A binder for this site on Cys-tRNA(Pro)/Cys-tRNA(Cys) deacylase faces a mixed chemical problem. Methionine, proline and valine side chains offer greasy surface to cover, but they lie among lysine, arginine and aspartate, whose charges are costly to bury without a partner.

The target: MSRKTKNPHQSHRNGATPAVTTLEKAGVEFTVRTFHHDPGVASYGHEAAAALDFPSQRICKTLLVELEGGSRGGHMGVVVVPVTAMLDLKSVASAFAAKKATMADPGAAERSTGYVVGGISPLGQKKRLPTVVDASVTQEPSILVSGGRRGFDVELAPGDLVSLLDATVADVGRPDPRH

The starting binder, a 77-residue miniprotein: MKRYKVIVFVDNADEAEELKERIKEIESKAEFEMAIDFLQIYYDGDPEEIIELLKEMGKTFWVYEDDKLVMEMLAED

Folding the sequences together gives this model.
């Protein structure tokens, strides 16, 4: 079931996540967007766009990468891109000033962030990680990111997201040519 | 019998559905869950045939045995 609310405090006591708490503490304006997520559906982005009547290019996914050859040695980074995009791992490596980037082990990503894969928010992660936001995301008036559970998203201005995360903005996503 | 979870990074929904069908042909009791760009495959038994299929298809995937990472395969770009 899809639901939209303009009250940012509505959910912090009944379904608050570290992401929502982070936004509330920062005084950032945001809107909670919820829908019934079916774990059998292959395309979360399509499911969310349809359920929320929200443009898919404004719906973001949060992915973790392993970084090698940077000043910190092997470490993880966070990448925020539209659900309609594929990661360009060479561009990701460059954006983090690393020599190589690969997809992180999902188990390690869950342990580091405190979230479950498929519901990872870029906000309120257990461990602070360097973060890159895809440049296309910053061109939108508002975006959705996970609020920390599947089917639980938050809508906010991309400038606020970048500021909160102290994120680097770079071209790290490409359109999926097959969709 | 040990419990295996195999997680595959997929490019899109069509790829995920194709992979589910091929794995069902090998292991009809495998269970599946989608998590954004990840297809999660649950299986109580030796996943060797599933692993060989994923290697042949050039997929990025991880194998967990009783929740412990035991294999990581990273596809070449």
């Amino acid at each position: 079931m899809s639901r939209k609310t303009k009250n940012p405090h509505q959910s912090h006591r009944n379904g608050a996540t570290p992401a929502v708490t982070t936004l509330e503490k920062a005084g950032v304006e945001f809107t909670v967007r919820t829908f019934h997520h079916d774990p059998g559906v292959a395309s979360y982005g399509h499911e969310a766009a349809a359920a929320l009547d929200f443009p898919s290019q404004r719906i973001c996914k949060t992915l973790l990468v392993e970084l090698e050859g940077g000043s910190r040695g092997g470490h993880m980074g966070v990448v925020v891109v539209p659900v309609t995009a594929m990661l360009d791992l060479k561009s990701v490596a460059s954006a983090f000033a690393a020599k190589k980037a690969t997809m992180a082990d999902p188990g390690a990503a869950e342990r580091s962030t405190g979230y479950v894969v498929g519901g990872i928010s870029p906000l309120g992660q257990k461990k602070r990680l360097p973060t890159v936001v895809d440049a296309s995301v910053t061109q939108e008036p508002s975006i959705l990111v996970s609020g920390g559970r599947r089917g639980f998203d938050v809508e906010l201005a991309p400038g606020d997201l970048v500021s909160l995360l102290d994120a680097t903005v770079a071209d790290v996503g490409r359109p999926d040519p097959r969709h | 019998m040990k419990r295996y979870k195999v997680i595959v990074f997929v490019d899109n929904a069509d790829e995920a559905e194709e992979l589910k069908e091929r794995i069902k042909e090998i292991e009809s009791k495998a269970e599946f869950e989608m998590a954004i760009d990840f297809l999660q495959i649950y299986y109580d038994g030796d996943p060797e045939e599933i692993i060989e299929l994923l290697k042949e298809m050039g997929k990025t995937f991880w194998v967990y045995e009783d929740d412990k990472l035991v294999m990581e395969m990273l596809a070449e770009d």

All structures and outcomes here come from a structural model, so they are plausible predictions that no experiment has checked. Each variant is built on the best design so far, called the parent, and compared with it.

## A loop aspartate

The binder's Asp37 sits in a loop and forms a salt bridge with the target's Lys61. What happens to binding when the binder carries Asp37Ser?

Result: Predicted binding stays about level, and the parent stands. Ser37 hydrogen-bonds to Lys61, and the backbone of binder Met34 gains a hydrogen bond to target Arg150. These may make up for the lost salt bridge.

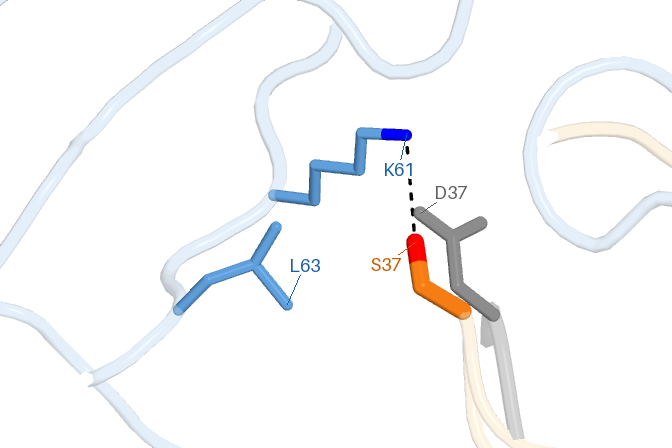
Asp37Ser beside Lys61 and Leu63, with the old side chain gray, the new one orange and target residues blue. These views use one predicted model apiece and draw its polar contacts as dashes; the text goes by what most predictions agree on, which may be fewer bonds.

## Three strand positions

In the binder's sheet, Ile7 rests on target Pro106, while Met34 touches Val41 and Ala42 and makes a backbone hydrogen bond with Pro39. Binder Tyr43 has no lasting contact. How is binding affected by Ile7Tyr/Met34Leu/Tyr43Thr?

Result: Positively, in the model, and this becomes the parent. Tyr7 stays on Pro106, Leu34 keeps only Ala42, and Thr43 remains out of contact. Aromatic rings often stack well on proline, a possible explanation, but the three edits share the credit.

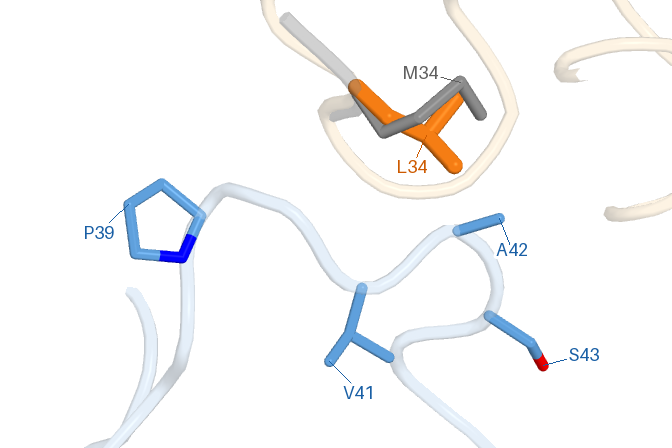
Met34Leu with target Pro39, Val41, Ala42 and Ser43.

## Helix, loop and sheet together

Binder Ala13, in the first helix, lies against target Ala42 and Ser43. Asp37 pairs with Lys61, and the binder's Trp62, on the fourth strand, covers target Met103 through Pro106. Could Ala13Phe/Asp37Tyr/Trp62Tyr cost the binder some grip?

Result: Yes, the predicted grip loosens greatly, and the variant is dropped. The model finds no reliable way to dock it. Crowding at position 13, the lost charge or the smaller ring at 62 could each contribute.

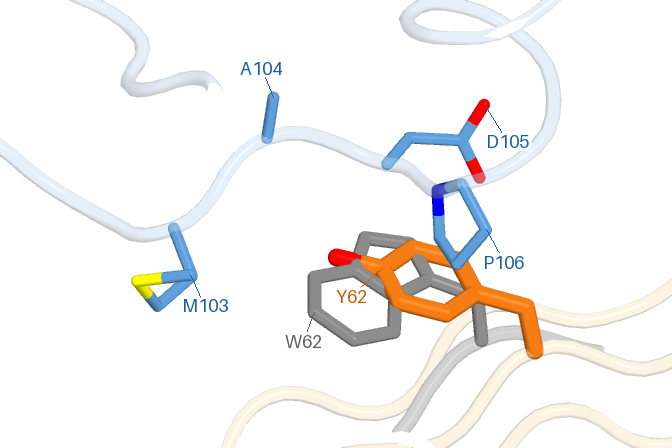
Trp62Tyr with target Met103, Ala104, Asp105 and Pro106.

## Aliphatic side chains

Ala13 and Trp62 make the contacts just described, and the binder's loop residue Ile36 nestles against target Tyr44, Lys61 and Gly118. Gain, loss or no change from Ala13Leu/Ile36Val/Trp62Pro?

Result: A large predicted loss, again with no trustworthy placement on the target. Proline removes a broad ring and fits poorly in a strand, making it a natural suspect. However, both undocked variants also enlarge Ala13, so the cause stays open.

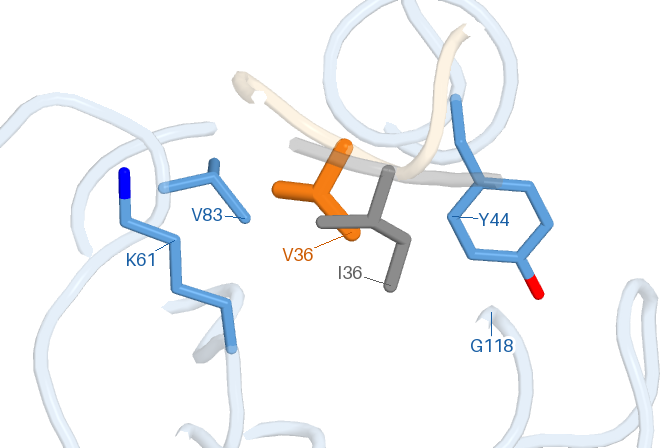
Ile36Val with target Tyr44, Lys61, Val83 and Gly118.

## Serine in a new setting

The parent, now carrying Tyr7, Leu34 and Thr43, still has the salt bridge from Asp37 to target Lys61. Should Asp37Ser bind worse than this parent?

Result: No, it is predicted to bind better, and it is carried forward. Ser37 only grazes Lys61 and Leu63, so its contacts do not explain the gain. The same edit was neutral earlier, suggesting that the salt bridge is dispensable and that serine's value depends on the surrounding design.

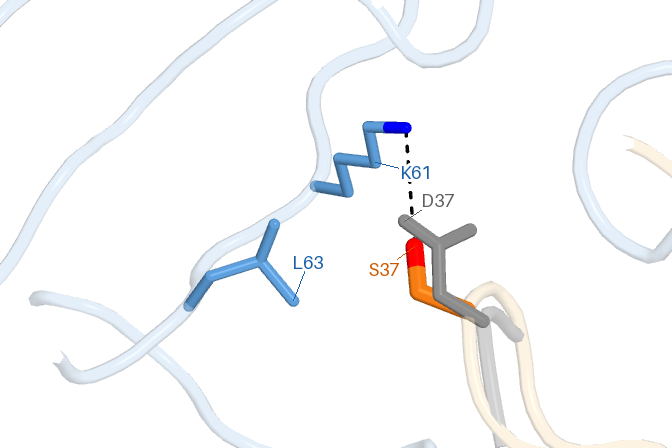
Asp37Ser with target Lys61 and Leu63.

## From acid to amide

Binder Asp11, in the loop after the first strand, leans on target Met86. What happens to binding with Asp11Asn?

Result: Binding probably improves, and Asn11 joins the parent. The Met86 contact persists. Asparagine has nearly the same shape without the charge, which may be easier to hold against a greasy methionine.

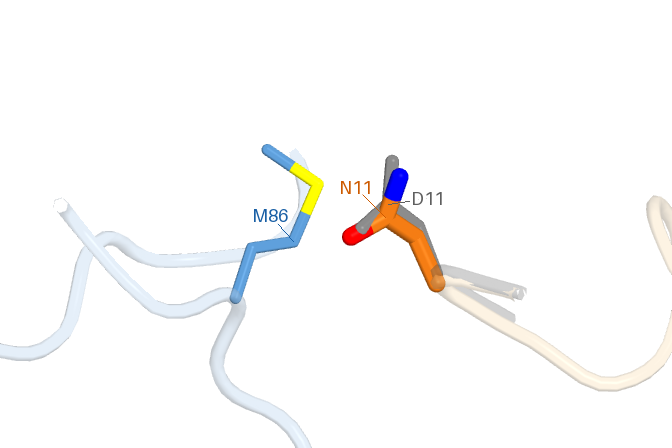
Asp11Asn beside target Met86.

## Exchanging rings

The binder's Phe9, on the first strand, presses against target Met103, and its loop residue Asn12 brushes Asp176. How is binding affected by Phe9His/Asn12Phe?

Result: Negatively, by prediction, so the parent stays. His9 still meets Met103, and Phe12 reaches Met86 and Asp176. Histidine may be too small and polar for the methionine, or phenylalanine a poor neighbor for the aspartate; the pair cannot tell us which.

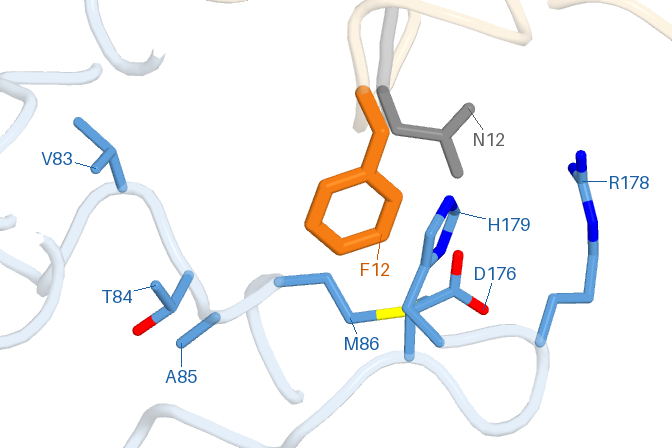
Asn12Phe with nearby target residues, including Met86, Asp176 and Arg178.

## An amide at position 9

Binder Phe9 is again the starting point, its ring against target Met103. Could Phe9Gln alone weaken the grip?

Result: Yes, the modelled grip is far weaker, and the edit is discarded. Gln9 hardly reaches Met103. Binder Phe38 picks up contact with that methionine, and the backbone of binder Val10 hydrogen-bonds to target Tyr44, but neither compensates. A flexible polar chain is probably a poor substitute for a flat nonpolar face here.

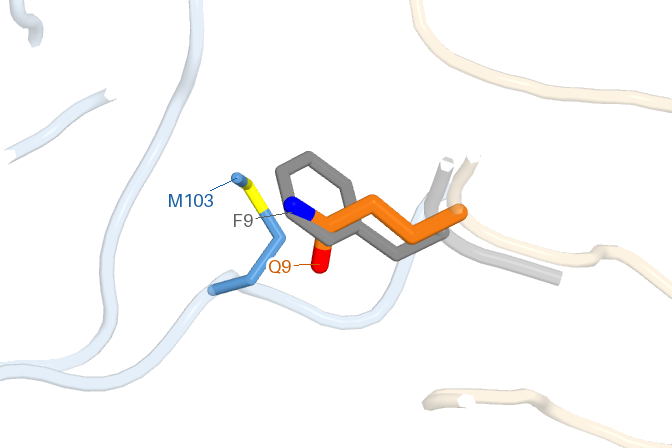
Phe9Gln beside target Met103.

## A hydroxyl and an imidazole

Phe9 contacts target Met103, while Leu74, in a loop near the binder's end, lies on neighboring Thr102. Gain, loss or no change from Phe9Tyr/Leu74His?

Result: A predicted gain, and both edits enter the parent. Tyr9 keeps a ring on Met103, His74 skims Thr102 and Met103, and binder Ser37 now hydrogen-bonds to Lys61. Tyrosine appears to preserve what phenylalanine offered, though neither edit can be credited separately.

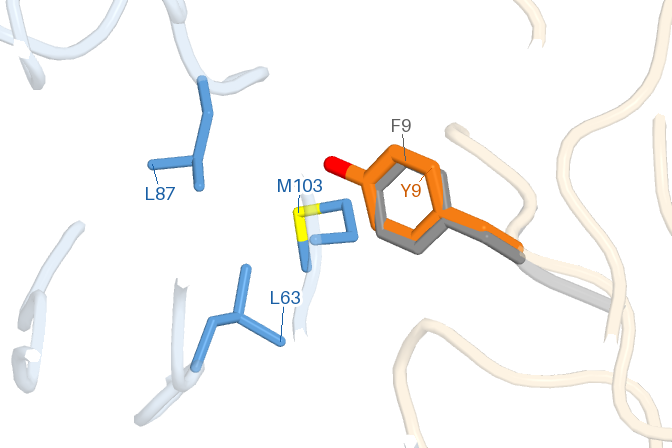
Phe9Tyr with target Leu63, Leu87 and Met103.

## The first strand and its loop

In this parent, Tyr9 sits on target Met103. Binder Asn11 touches Met86 and hydrogen-bonds through its backbone to Tyr44, and Asn12 hydrogen-bonds to Asp176. Should Tyr9Trp/Asn11Ile/Asn12Val bind worse than the parent?

Result: Yes, far worse by prediction, and it is set aside. Trp9 reaches Leu89 as well as Met103, while Ile11 and Val12 still touch Met86 and Asp176. Both hydrogen bonds disappear, however. The added nonpolar surface may not repay their loss, or tryptophan may be too bulky.

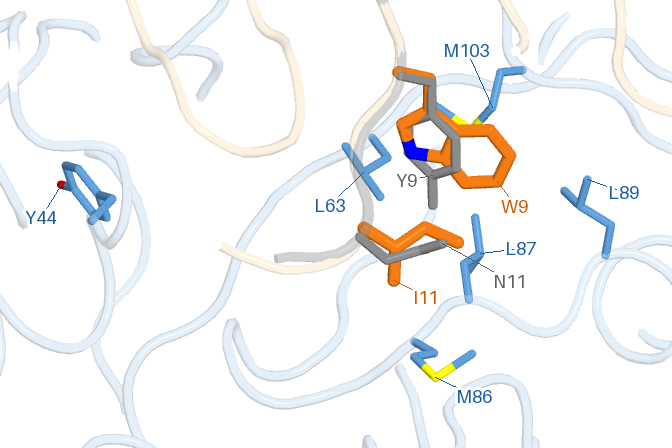
Tyr9Trp/Asn11Ile with nearby target residues, including Tyr44, Met86, Leu89 and Met103.

## A charge at position 36

The binder's Ile36 now fits against target Lys61 and Gly118. What happens to binding with Ile36Arg?

Result: Binding probably deteriorates, so isoleucine stays. Arg36 keeps Gly118 and forms a salt bridge with Asp153, but leaves Lys61. Elsewhere, binder Tyr9 gains contact with target Leu63, and binder Ala13 and Leu34 with Tyr44. More contacts need not mean better binding: a long cation near a lysine plausibly fits less well than a compact hydrophobe.

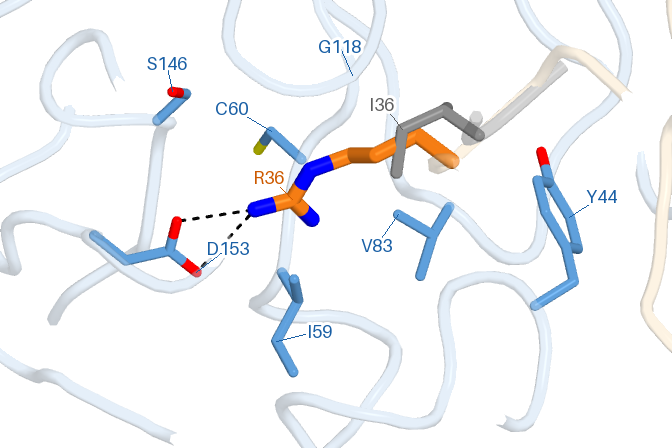
Ile36Arg with nearby target residues, including Tyr44, Gly118 and Asp153.

## Larger side chains at the edges

Binder Asn12 hydrogen-bonds to target Asp176. Asp14, in the binder's first helix, just reaches Arg178, and His74 lightly touches Thr102 and Met103. How is binding affected by Asn12Tyr/Asp14Glu/His74Trp?

Result: Very negatively, in the model, and none of the edits is kept. Tyr12 lies against Arg178 and hydrogen-bonds to it, Glu14 remains marginal, and Trp74 hydrogen-bonds to the Met103 backbone. The Asp176 bond is gone. Every variant replacing Asn12 has lost ground, which hints that it matters, although each carried other edits.

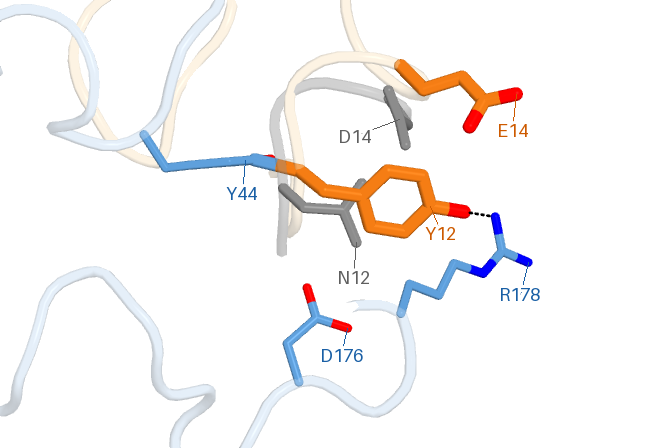
Asn12Tyr/Asp14Glu with target Tyr44, Asp176 and Arg178.

## An acid on the second strand

Binder Leu34 touches target Ala42, and its backbone hydrogen-bonds to Arg150. Could Leu34Asp cost the binder some grip?

Result: No, the predicted grip stays about as before, and the parent is retained. Asp34 touches Val41 and Ala42 and keeps the Arg150 bond, while binder Ile36 loses contact with Gly118. A bond made by the backbone can survive a change of side chain, which may explain the tolerance.

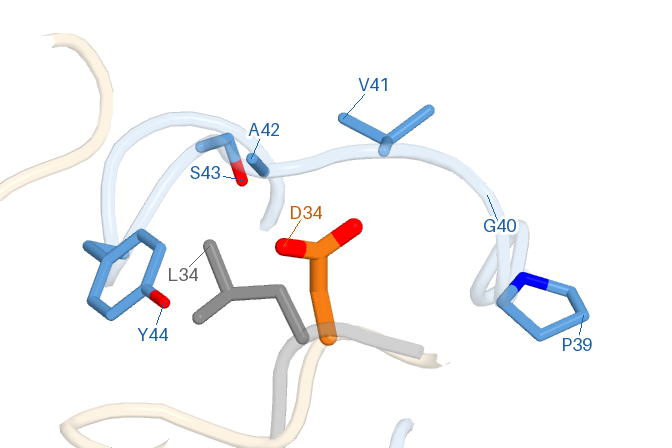
Leu34Asp with the target stretch from Pro39 to Tyr44.

## Leucine at position 9

The ring of binder Tyr9 rests on target Met103. Gain, loss or no change from Tyr9Leu?

Result: A predicted loss, so tyrosine remains. Leu9 still contacts Met103, suggesting that being greasy is not enough. Methionine's sulfur interacts favorably with aromatic faces, which fits the poorer showing of both leucine and glutamine. The histidine and tryptophan variants also lost ground, so ring size and polarity may matter too, although other edits cloud those cases.

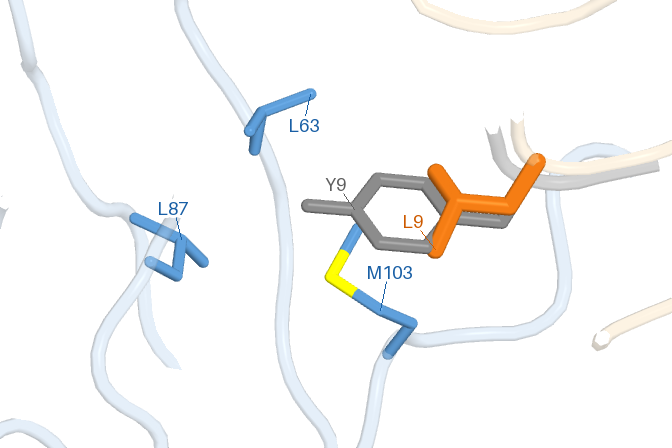
Tyr9Leu with target Leu63, Leu87 and Met103.

## The binder's tail

Glu76, in the binder's terminal loop, has no persistent contact with the target. Should Glu76Gln bind worse than the parent?

Result: No, it is expected to bind about the same, and it is not adopted. Gln76 makes no stable contact either, so this charge seems to matter little to the interface.

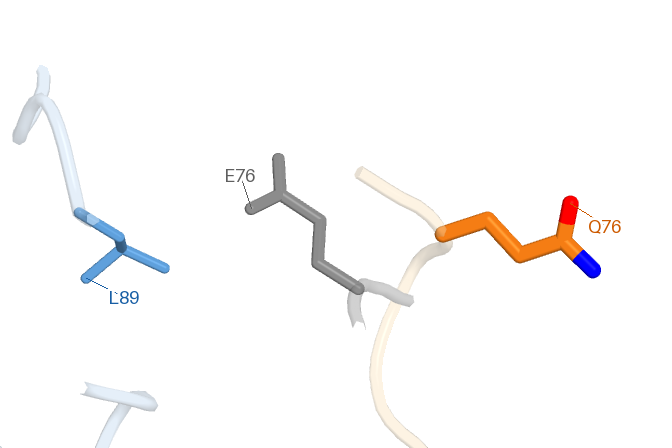
Glu76Gln with target Leu89.

## A ring on the helix

Binder Glu17, in the first helix, touched target Ala42 in the starting design but has no regular partner in the parent. What happens to binding with Glu17Phe?

Result: Binding probably stays level, and the parent is unchanged. Phe17 only brushes Ala42, presumably burying too little surface to help.

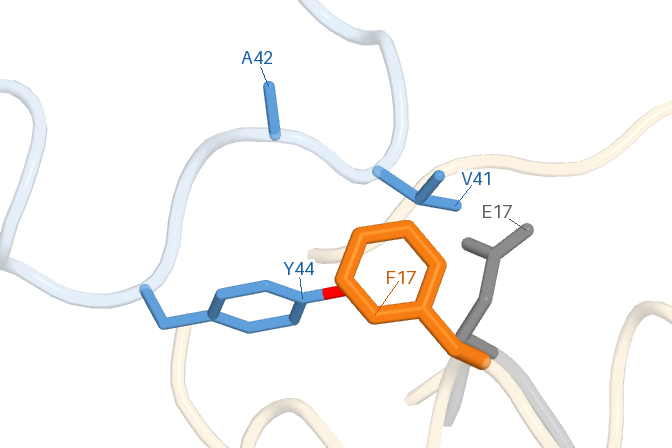
Glu17Phe with target Val41, Ala42 and Tyr44.

## Two polar edits in the sheet

The binder's Tyr7 lies against target Pro106, and its Ala35, on the second strand, against Val117. How is binding affected by Tyr7Ser/Ala35Gln?

Result: Negatively, the model predicts, and the edits are dropped. Ser7 and Gln35 keep the same partners. Binder Tyr64 stops leaning on Asp105 and hydrogen-bonds to the Gly107 backbone, while binder Leu69 meets Asp105 and Phe38 meets Leu63. Both edits put polar groups on nonpolar surface, so either could be responsible.

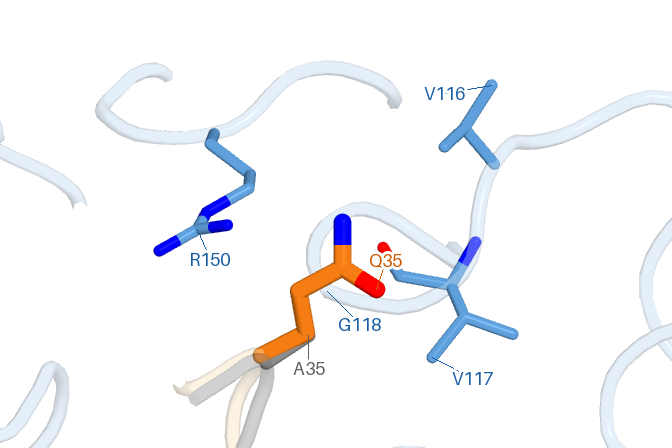
Ala35Gln with target Val116, Val117, Gly118 and Arg150.

## What this target wants

The best design overall is the variant that introduced Phe9Tyr/Leu74His. Relative to the start it carries Ile7Tyr/Phe9Tyr/Asp11Asn/Met34Leu/Asp37Ser/Tyr43Thr/Leu74His, and it is predicted to bind far better, with a confidently modelled interface.

Its sequence: MKRYKVYVYVNNADEAEELKERIKEIESKAEFELAISFLQIYTDGDPEEIIELLKEMGKTFWVYEDDKLVMEMHAED

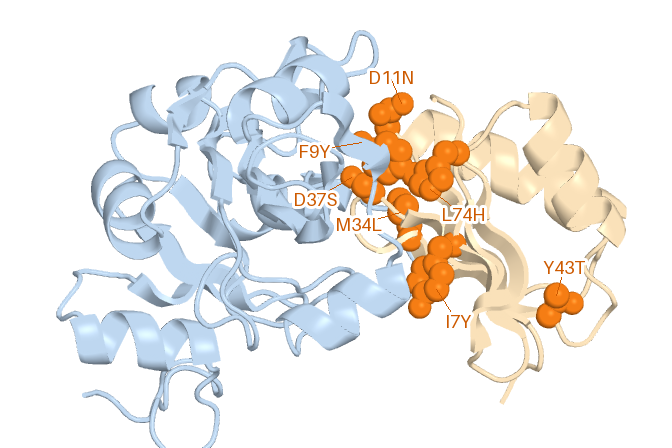
The whole final complex, with the target pale blue, the binder pale orange and side chains that differ from the start as orange spheres.

The predictions favor an aromatic binder face over the target's Met103 to Pro106 stretch. The evidence is clearest at binder position 9, where tyrosine or phenylalanine suits Met103. Tyr7, Phe38 and Trp62 surround Pro106, and Tyr64 hydrogen-bonds to Asp105, though none of these was tested alone.

Around that face, they favor compact side chains: binder Ala35 on target Val117, Ile36 against Lys61 and Gly118, and Ser37 beside Lys61. Neutral Asn11 suits target Met86, and Asn12 supplies a hydrogen bond to Asp176. Binder positions 17, 34 and 76 tolerate the edits tried.

The predictions argue against glutamine or leucine at binder position 9 and arginine at 36. Less certainly, they warn against replacing Asn12 with hydrophobic or aromatic residues, making positions 7 and 35 small or polar together, and enlarging Ala13 while giving up Trp62.